Engineer: The target is the cell wall hydrolase SleB domain-containing protein from Arenimonas.

Target sequence: MIDLPPAEVRCLEAAIHHEAKGESLAGKLMVGNVVLNRAAAPQYPKSVCAVVKQRKQFSWYKGNDAVLDAPVSRETKVAARKAMAAKRDNVLFFHATYVAPKWSQRLKPRFTIGNHIFYALNH

Starting nanobody, numbered sequentially along the chain: QVQLQESGGGLVQAGGSLRLSCAASGRTFSISDVGWFRQAPGTEREFVAAIDWRSGSTYYADSVKGRFTISIDKAKNTVYLQMNSLKPEDTAVYYCAAIDEDAPPGFFGYWGQGTQVTVSS

The predicted pose of the binder on its target:
Amino acid sequence: MIDLPPAEVRCLEAAIHHEAKGESLAGKLMVGNVVLNRAAAPQYPKSVCAVVKQRKQFSWYKGNDAVLDAPVSRETKVAARKAMAAKRDNVLFFHATYVAPKWSQRLKPRFTIGNHIFYALNH
Amino acid sequence: QVQLQESGGGLVQAGGSLRLSCAASGRTFSISDVGWFRQAPGTEREFVAAIDWRSGSTYYADSVKGRFTISIDKAKNTVYLQMNSLKPEDTAVYYCAAIDEDAPPGFFGYWGQGTQVTVSS
Repeated sequence: MIDLPPAEVRCLEAAIHHEAKGESLAGKLMVGNVVLNRAAAPQYPKSVCAVVKQRKQFSWYKGNDAVLDAPVSRETKVAARKAMAAKRDNVLFFHATYVAPKWSQRLKPRFTIGNHIFYALNH
Repeated sequence: QVQLQESGGGLVQAGGSLRLSCAASGRTFSISDVGWFRQAPGTEREFVAAIDWRSGSTYYADSVKGRFTISIDKAKNTVYLQMNSLKPEDTAVYYCAAIDEDAPPGFFGYWGQGTQVTVSS
């Protein structure tokens, strides 16, 4: 459903790899949904790479783009393709189950998958 | 609780320069980041540049790196976008936007009304 340039696909894959490496396919897919939904939302930078590079968003990104080109697992590539192809859930945010960010207190959890809790804007 | 007002837009020749201003008012102490987005007719809104209110750290879209500079005057609660070497493809409505420190990650939740920039060839 979404057709991305190769560099944008690599940014999506990097985000899934670093945020959901040990997670199930469903968990990886949902992280992919968050990234793609942010890139489509008016409150975020338009491109996938710009979303991934947003300051303070992803601790594994330190301003060096080499990490975005590093190899990722086949399962991560499959999850990225499925996230691009399928109708996406409207999730925009997530955090690890073992943290309690202040911003999450005002939102209702939509899903918990593996070690992540996912949220949409209020519906 | 935060209001943003853009100014400084206008018509400029290709190769020229323009400086946009974004004046913040209201509960400005709660701002974490201020940025600029732009939207040309028939296109989706795109990110241009942003600055961390506290640290002054900046980040830019690849399309404007080296040509645009974002800066802040905290005493005036104002963020500037200096736009140099302007091209016709920079023609757009430019929006100032801000992230509240308690907002979800990366979420620009406050928006101005926009200011038109037109770059003639």

Analyst: All structures and outcomes here come from computational prediction, with nothing measured at the bench.

Engineer: Does D33→Q + S55→D in the binder increase binding, decrease it or leave it unchanged?

Analyst: Predicted binding increases. Binder D33 has no stable partner, whereas Q33 hydrogen-bonds to the backbone of target R55. Binder S55 only grazes that arginine, while D55 forms a salt bridge with target K56. Either new link to this positively charged loop could explain the gain, and both substitutions carry forward.

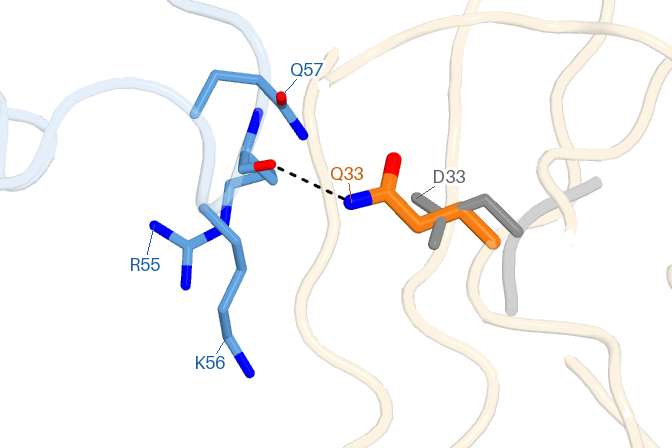
D33→Q beside target R55, K56 and Q57, with the old side chain gray, the new one orange and target residues blue. Throughout, dashed lines are the polar contacts of just the one model drawn; only those that persist from model to model count as bonds in the text.

Engineer: Is Y59→D + A103→R worth synthesizing for tighter binding?

Analyst: No, it is predicted to bind worse. Binder Y59 rests against target K53 and R55, but the shorter aspartate keeps only R55. Binder A103 lightly touches target W103, while arginine brings its positive charge near target R106. Reduced packing or repulsion may matter in this setting, though neither is isolated.

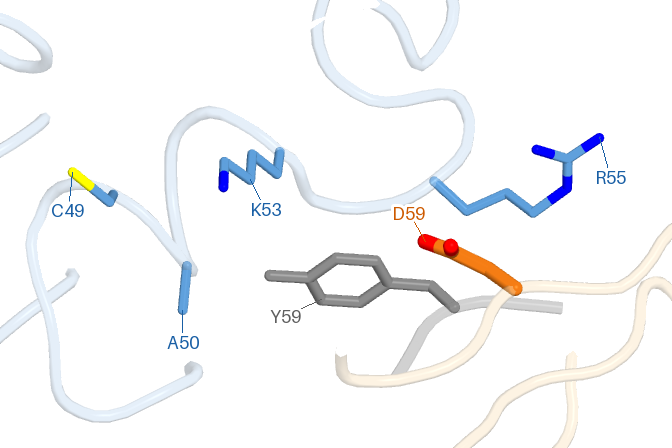
Y59→D with target C49, A50, K53 and R55.

Engineer: Suppose someone swaps in D52→V + P104→G. Is that an upgrade?

Analyst: No, a large predicted downgrade, with no reliable placement on the target. Beforehand, binder D52 pairs with target K56, and binder P104 lies against target F93 and W103. Giving up a charge pair and a rigid proline at once may be more than this design tolerates.

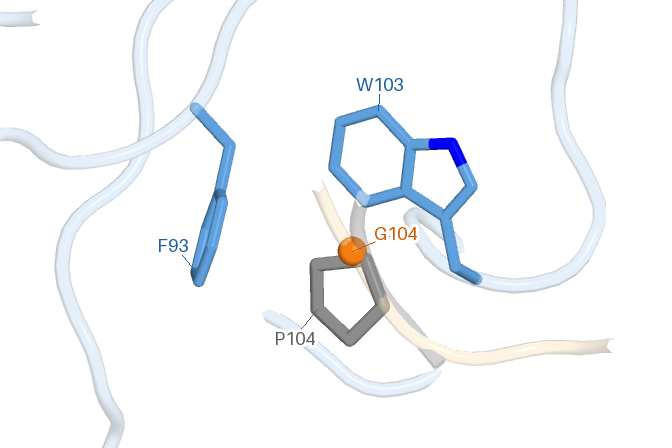
P104→G laid onto the earlier design's pose, near target F93 and W103.

Engineer: Would D55→S + F107→L + F108→Y tighten or loosen the grip?

Analyst: Loosen it greatly, by prediction, leaving the bound arrangement uncertain. Serine cannot keep binder D55's salt bridge to target K56. Leucine may poorly fill binder F107's place among target Q43, Y44, F93 and L121. Tyrosine preserves the ring that binder F108 sets against target Q43, but its own effect is unresolved.

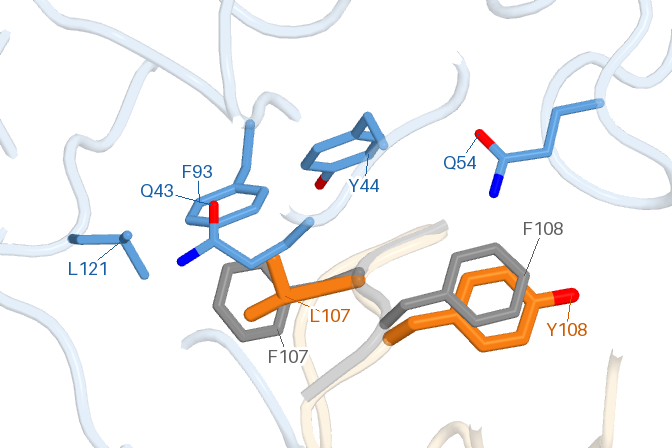
F107→L + F108→Y among target Q43, Y44, F93 and L121.

Engineer: If the binder carries Y59→D + P104→G + F108→Y, does binding get stronger?

Analyst: Yes, it is predicted to strengthen, and this becomes the best design so far. Binder Y108 keeps the packing and backbone hydrogen bond with target Q43. Binder D59 now only skims target K53 and R55, as binder G104 does target F93 and W103. Binder P105 gains packing against target F93, while framework F37 loses target Y44. The CDR3 loop may settle differently, but these contacts don't clearly explain the gain.

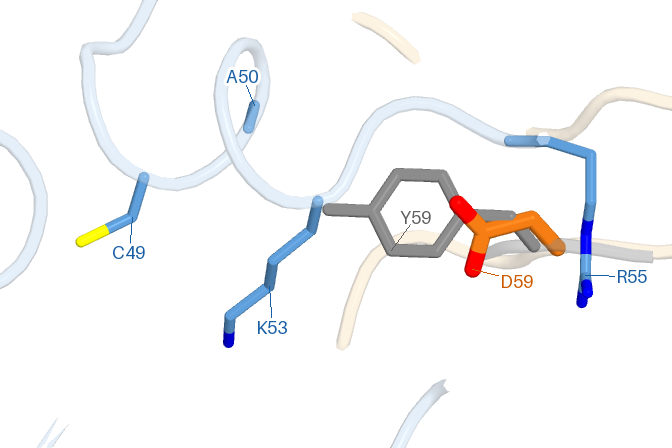
Y59→D near target K53 and R55.

Engineer: How would you classify the effect of S57→Y + G106→L + Y108→W on binding?

Analyst: Sharply decreased, in the prediction. Binder Y57 presses on target R55, which serine only brushed, and binder W108 retains the contacts with target Q43. Binder G106's backbone bonds to target Q54 and Q57; leucine lies against both but loses the Q57 bond. Target R55 gains salt bridges to binder D52 and D55 yet loses its bond to binder Q33. Added bulk may be displacing well-placed hydrogen bonds.

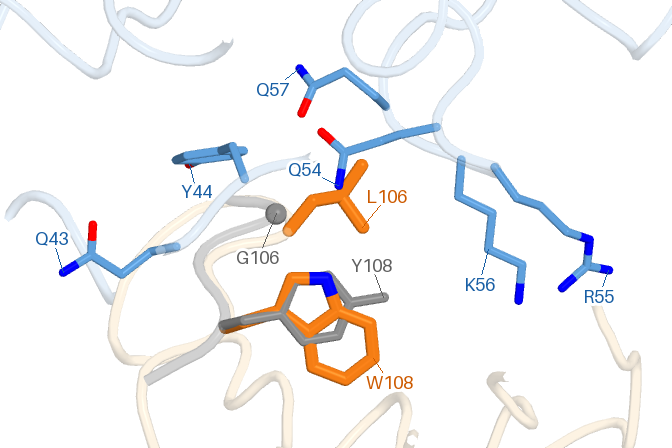
G106→L + Y108→W with target Q43, Y44, Q54 and Q57.

Engineer: For tighter binding, is D55→R + P105→L + G106→S worth making?

Analyst: No, it is expected to bind far worse, and no trustworthy complex emerges. Arginine reverses the charge facing target K56. Binder P105 normally sits against target F93 and W103 and bonds through its backbone to target Y44, next to binder G106's backbone bonds. Repulsion and a distorted CDR3 turn are both plausible.

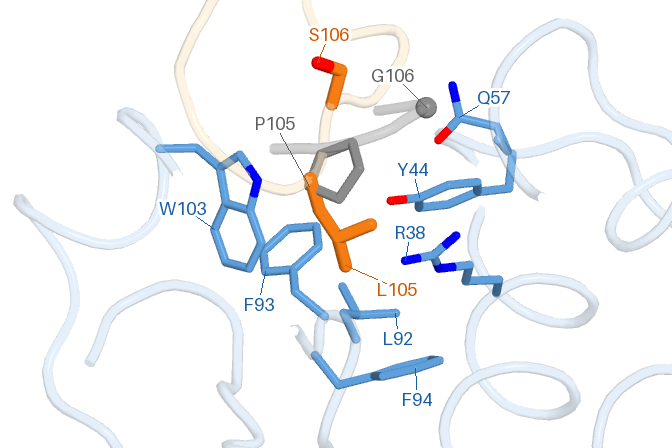
P105→L + G106→S laid onto the earlier design's pose, near target Y44, Q57, F93 and W103.

Engineer: Would swapping in D52→N + D59→P + F107→L be an upgrade?

Analyst: No, a steep computed downgrade, without a dependable binding position. Binder D52 and D59 make only glancing contacts in the best design so far, whereas binder F107 nestles among target Q43, Y44, F93 and L121. Losing that ring is a reasonable suspect, although proline could also distort CDR2.

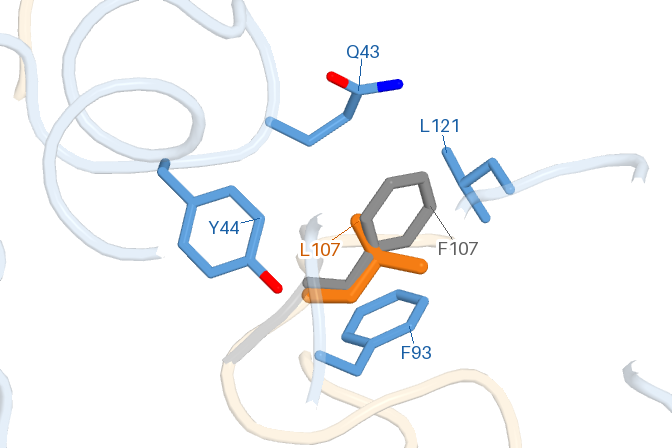
F107→L among target Q43, Y44, F93 and L121.

Engineer: Does D59→Y + D102→G tighten the hold or loosen it?

Analyst: It loosens the predicted hold. The restored binder Y59 leans on target R55. Glycine keeps binder D102's backbone bond to target R106 but gives up both packing and a salt bridge with target K102. Having no side chain against that lysine may be the cost, though the tyrosine could contribute.

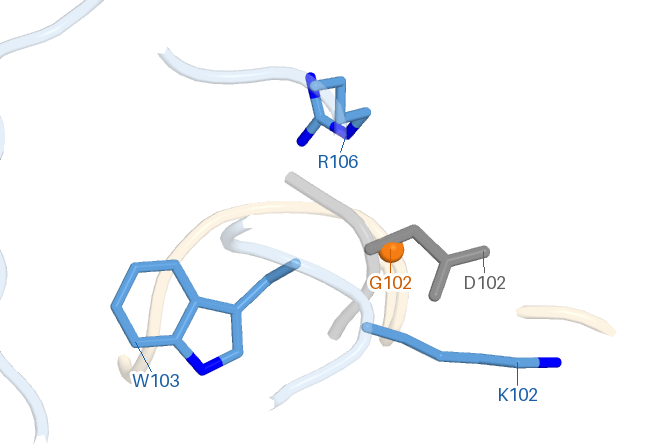
D102→G beside target K102, W103 and R106.

Engineer: With F107→P + Y108→K, would binding get stronger?

Analyst: No, it is predicted to weaken severely, and the new contacts cannot be assigned. Two binder rings disappear, one from around target Y44 and F93 and one from target Q43. Proline might also bend the backbone enough to disturb the bond between binder position 108 and target Q43.

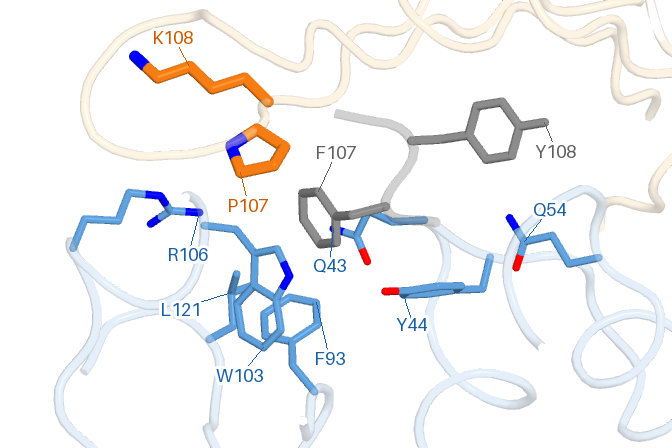
F107→P + Y108→K laid onto the earlier design's pose, with target Q43, Y44, F93 and L121.

Engineer: Is binding increased, decreased or unchanged with G106→S + F107→L?

Analyst: Modelled binding is greatly decreased. Binder S106 keeps the backbone bond to target Q54, but meets target Q57 through a side-chain bond and packing instead of its backbone. Binder L107 still reaches target Q43 and Y44 while losing F93 and L121. That suggests leucine cannot span the hydrophobic patch as phenylalanine does, though serine may share the blame.

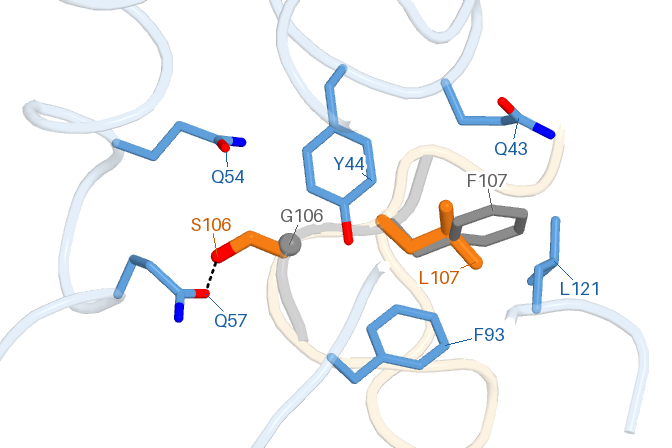
G106→S + F107→L with target Y44, Q54, Q57, F93 and L121.

Engineer: Would D55→S + D59→N + P105→T merit synthesis as a tighter binder?

Analyst: No, predicted binding is much worse, with no convincing fit to the target. Two negative charges vanish beside the target's basic loop, including the partner of target K56. Threonine also replaces the proline ring against target F93 and W103. Weaker attraction, altered loop shape or both could be responsible.

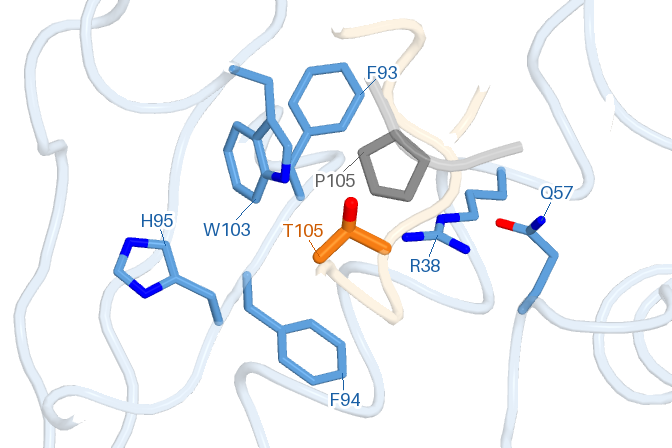
P105→T near target R38, Q57, F93 and W103.

Engineer: Suppose the binder takes T58→Q + P105→L. An upgrade?

Analyst: No, a major predicted downgrade, and the complex is unresolved. Binder T58 bonds to target R55 through its backbone, which glutamine could in principle preserve. Binder P105 has again been replaced in a variant that fares badly, suggesting that its compact, constrained ring suits target F93 and W103.

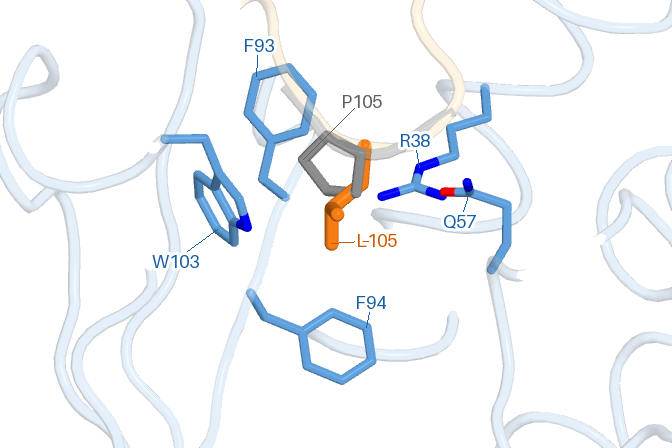
P105→L beside target F93, F94 and W103.

Engineer: Would the grip be tighter or looser with D102→W + G106→F + F107→S?

Analyst: Far looser, as computed, with no credible bound geometry. Tryptophan removes the charge paired with target K102, phenylalanine adds bulk where glycine approaches target Q54 and Q57, and serine removes the ring against target Y44 and F93. Crowding at one site and a gap at the next could explain it.

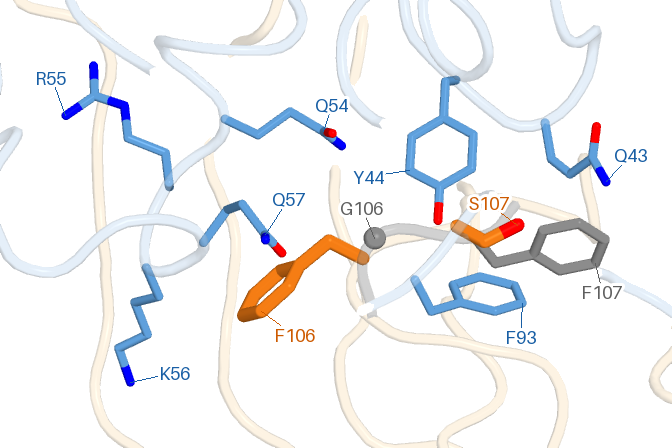
G106→F + F107→S with target Y44, Q54, Q57 and F93.

Engineer: If the binder carries D52→V + A103→R, does it bind more strongly?

Analyst: Yes, predicted binding strengthens, making this the best design so far. Binder D52 has only a faint contact with target K56 by this stage, and valine packs against that lysine. Binder R103, like the alanine, just skims target F93 and R106, while binder E101 gains a hydrogen bond to target Q57. Both substitutions appear in earlier losing variants, so their value probably depends on the surrounding sequence: here, valine has no salt bridge to sacrifice.

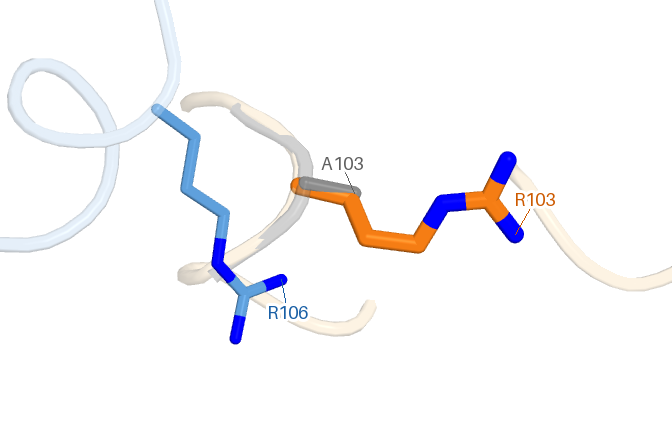
A103→R beside target R106.

Engineer: How does T58→Q + Y108→Q classify for binding?

Analyst: As a large predicted decrease, too uncertain in structure to give new contacts. Binder T58 now hardly meets target R55, whereas binder Y108 supplies packing and a backbone bond to target Q43. Losing the ring may hurt, but T58→Q also features in an earlier steep loss and cannot be cleared.

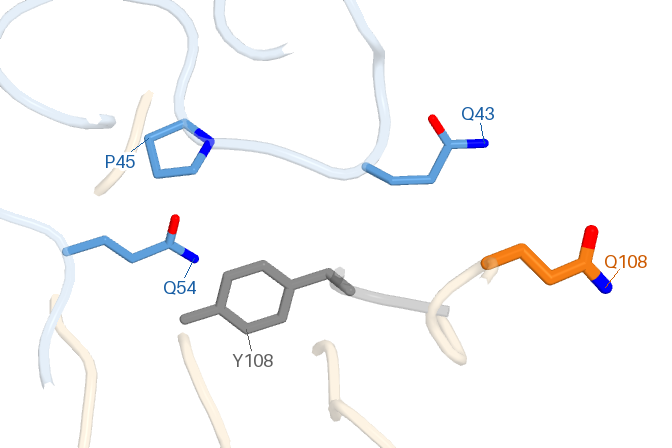
Y108→Q laid onto the earlier design's pose, near target Q43, P45 and Q54.

Engineer: Is Q33→E + D55→S worth synthesizing if I want a tighter binder?

Analyst: No, it is expected to bind much worse. Binder E33 loses the bond to target R55's backbone and only brushes that residue and target K56. Binder S55 has no lasting contact in place of the salt bridge. Binder V52's packing and E101's hydrogen bond go too. Glutamate lacks glutamine's amide donor, so a favorable charge may be no substitute for that bond.

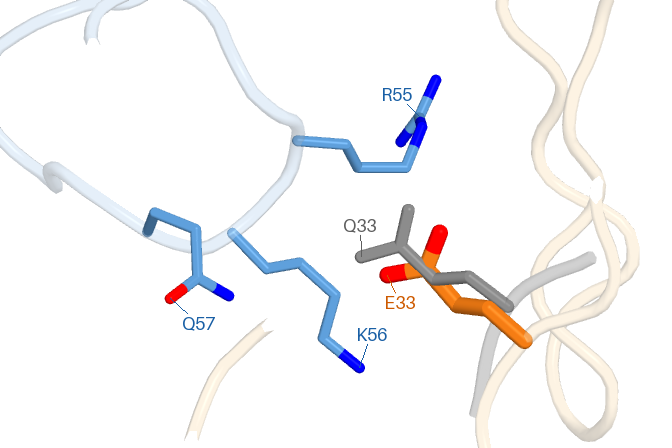
Q33→E with target R55, K56 and Q57.

Engineer: Suppose someone introduces T58→N + D102→L. Would that be an upgrade?

Analyst: No, more of a wash in the prediction, so neither is kept. Binder N58 makes a backbone bond to target R55, which threonine only grazed. Binder L102 loses the salt bridge to target K102 but still lies against it. Packing may suffice there, or the two changes may offset each other.

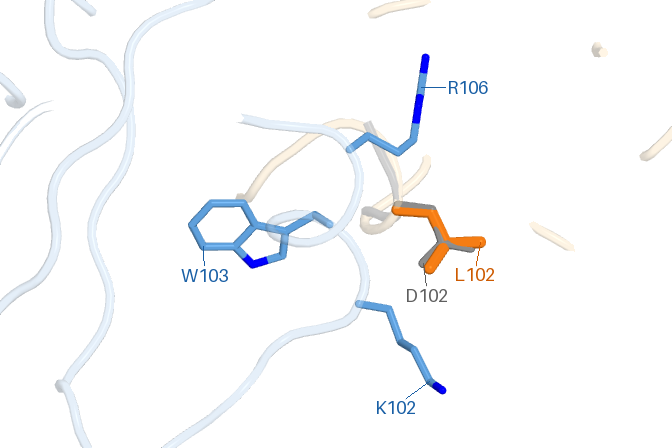
D102→L near target K102, W103 and R106.

Engineer: Which design is best overall?

Analyst: The one carrying D33→Q + D52→V + S55→D + Y59→D + A103→R + P104→G + F108→Y. It is predicted to bind far better than the starting nanobody, with a confidently modelled interface.

Its sequence: QVQLQESGGGLVQAGGSLRLSCAASGRTFSISQVGWFRQAPGTEREFVAAIVWRDGSTDYADSVKGRFTISIDKAKNTVYLQMNSLKPEDTAVYYCAAIDEDRGPGFYGYWGQGTQVTVSS

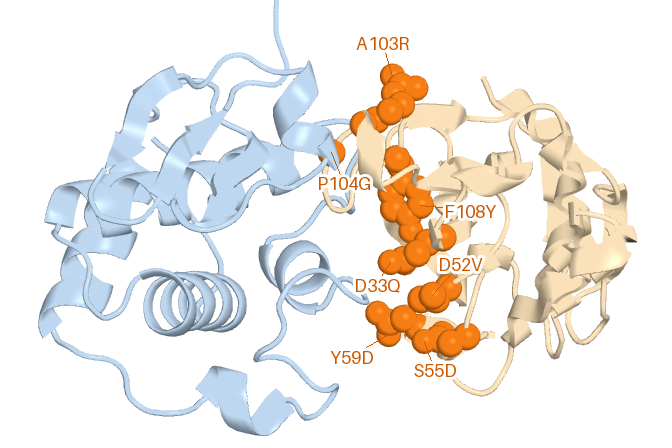
The whole final complex, with the target pale blue, the binder pale orange and side chains that differ from the start as orange spheres.

Engineer: What does this target want from a binder?

Analyst: The predictions favor a closely fitted CDR3, though substitutions always come in groups, so individual roles are inferred. Binder position 105 suits proline, against target F93 and W103. Position 106 suits glycine, whose backbone bonds to target Q54 and Q57. Position 107 suits phenylalanine, spanning target Q43, Y44, L92, F93 and L121, and position 108 suits an aromatic residue such as tyrosine against target Q43.

At the target's basic loop, they favor a hydrogen-bonding glutamine at binder 33 for target R55's backbone and an aspartate at binder 55 for target K56. Binder V52, D59, R103 and G104 appear to depend on context. Binder E101 bonds to target Q57, and binder 102 seems best with a side chain that reaches target K102, not necessarily a charged one. The binder's framework residues E44, R45 and F47 meet target K46, P42 and P45, respectively, but are never varied.

The predictions argue against replacing binder P105, enlarging G106, removing the rings at 107 and 108, or neutralizing or reversing the charge of D55. Every variant containing one of those changes is computed to bind far worse.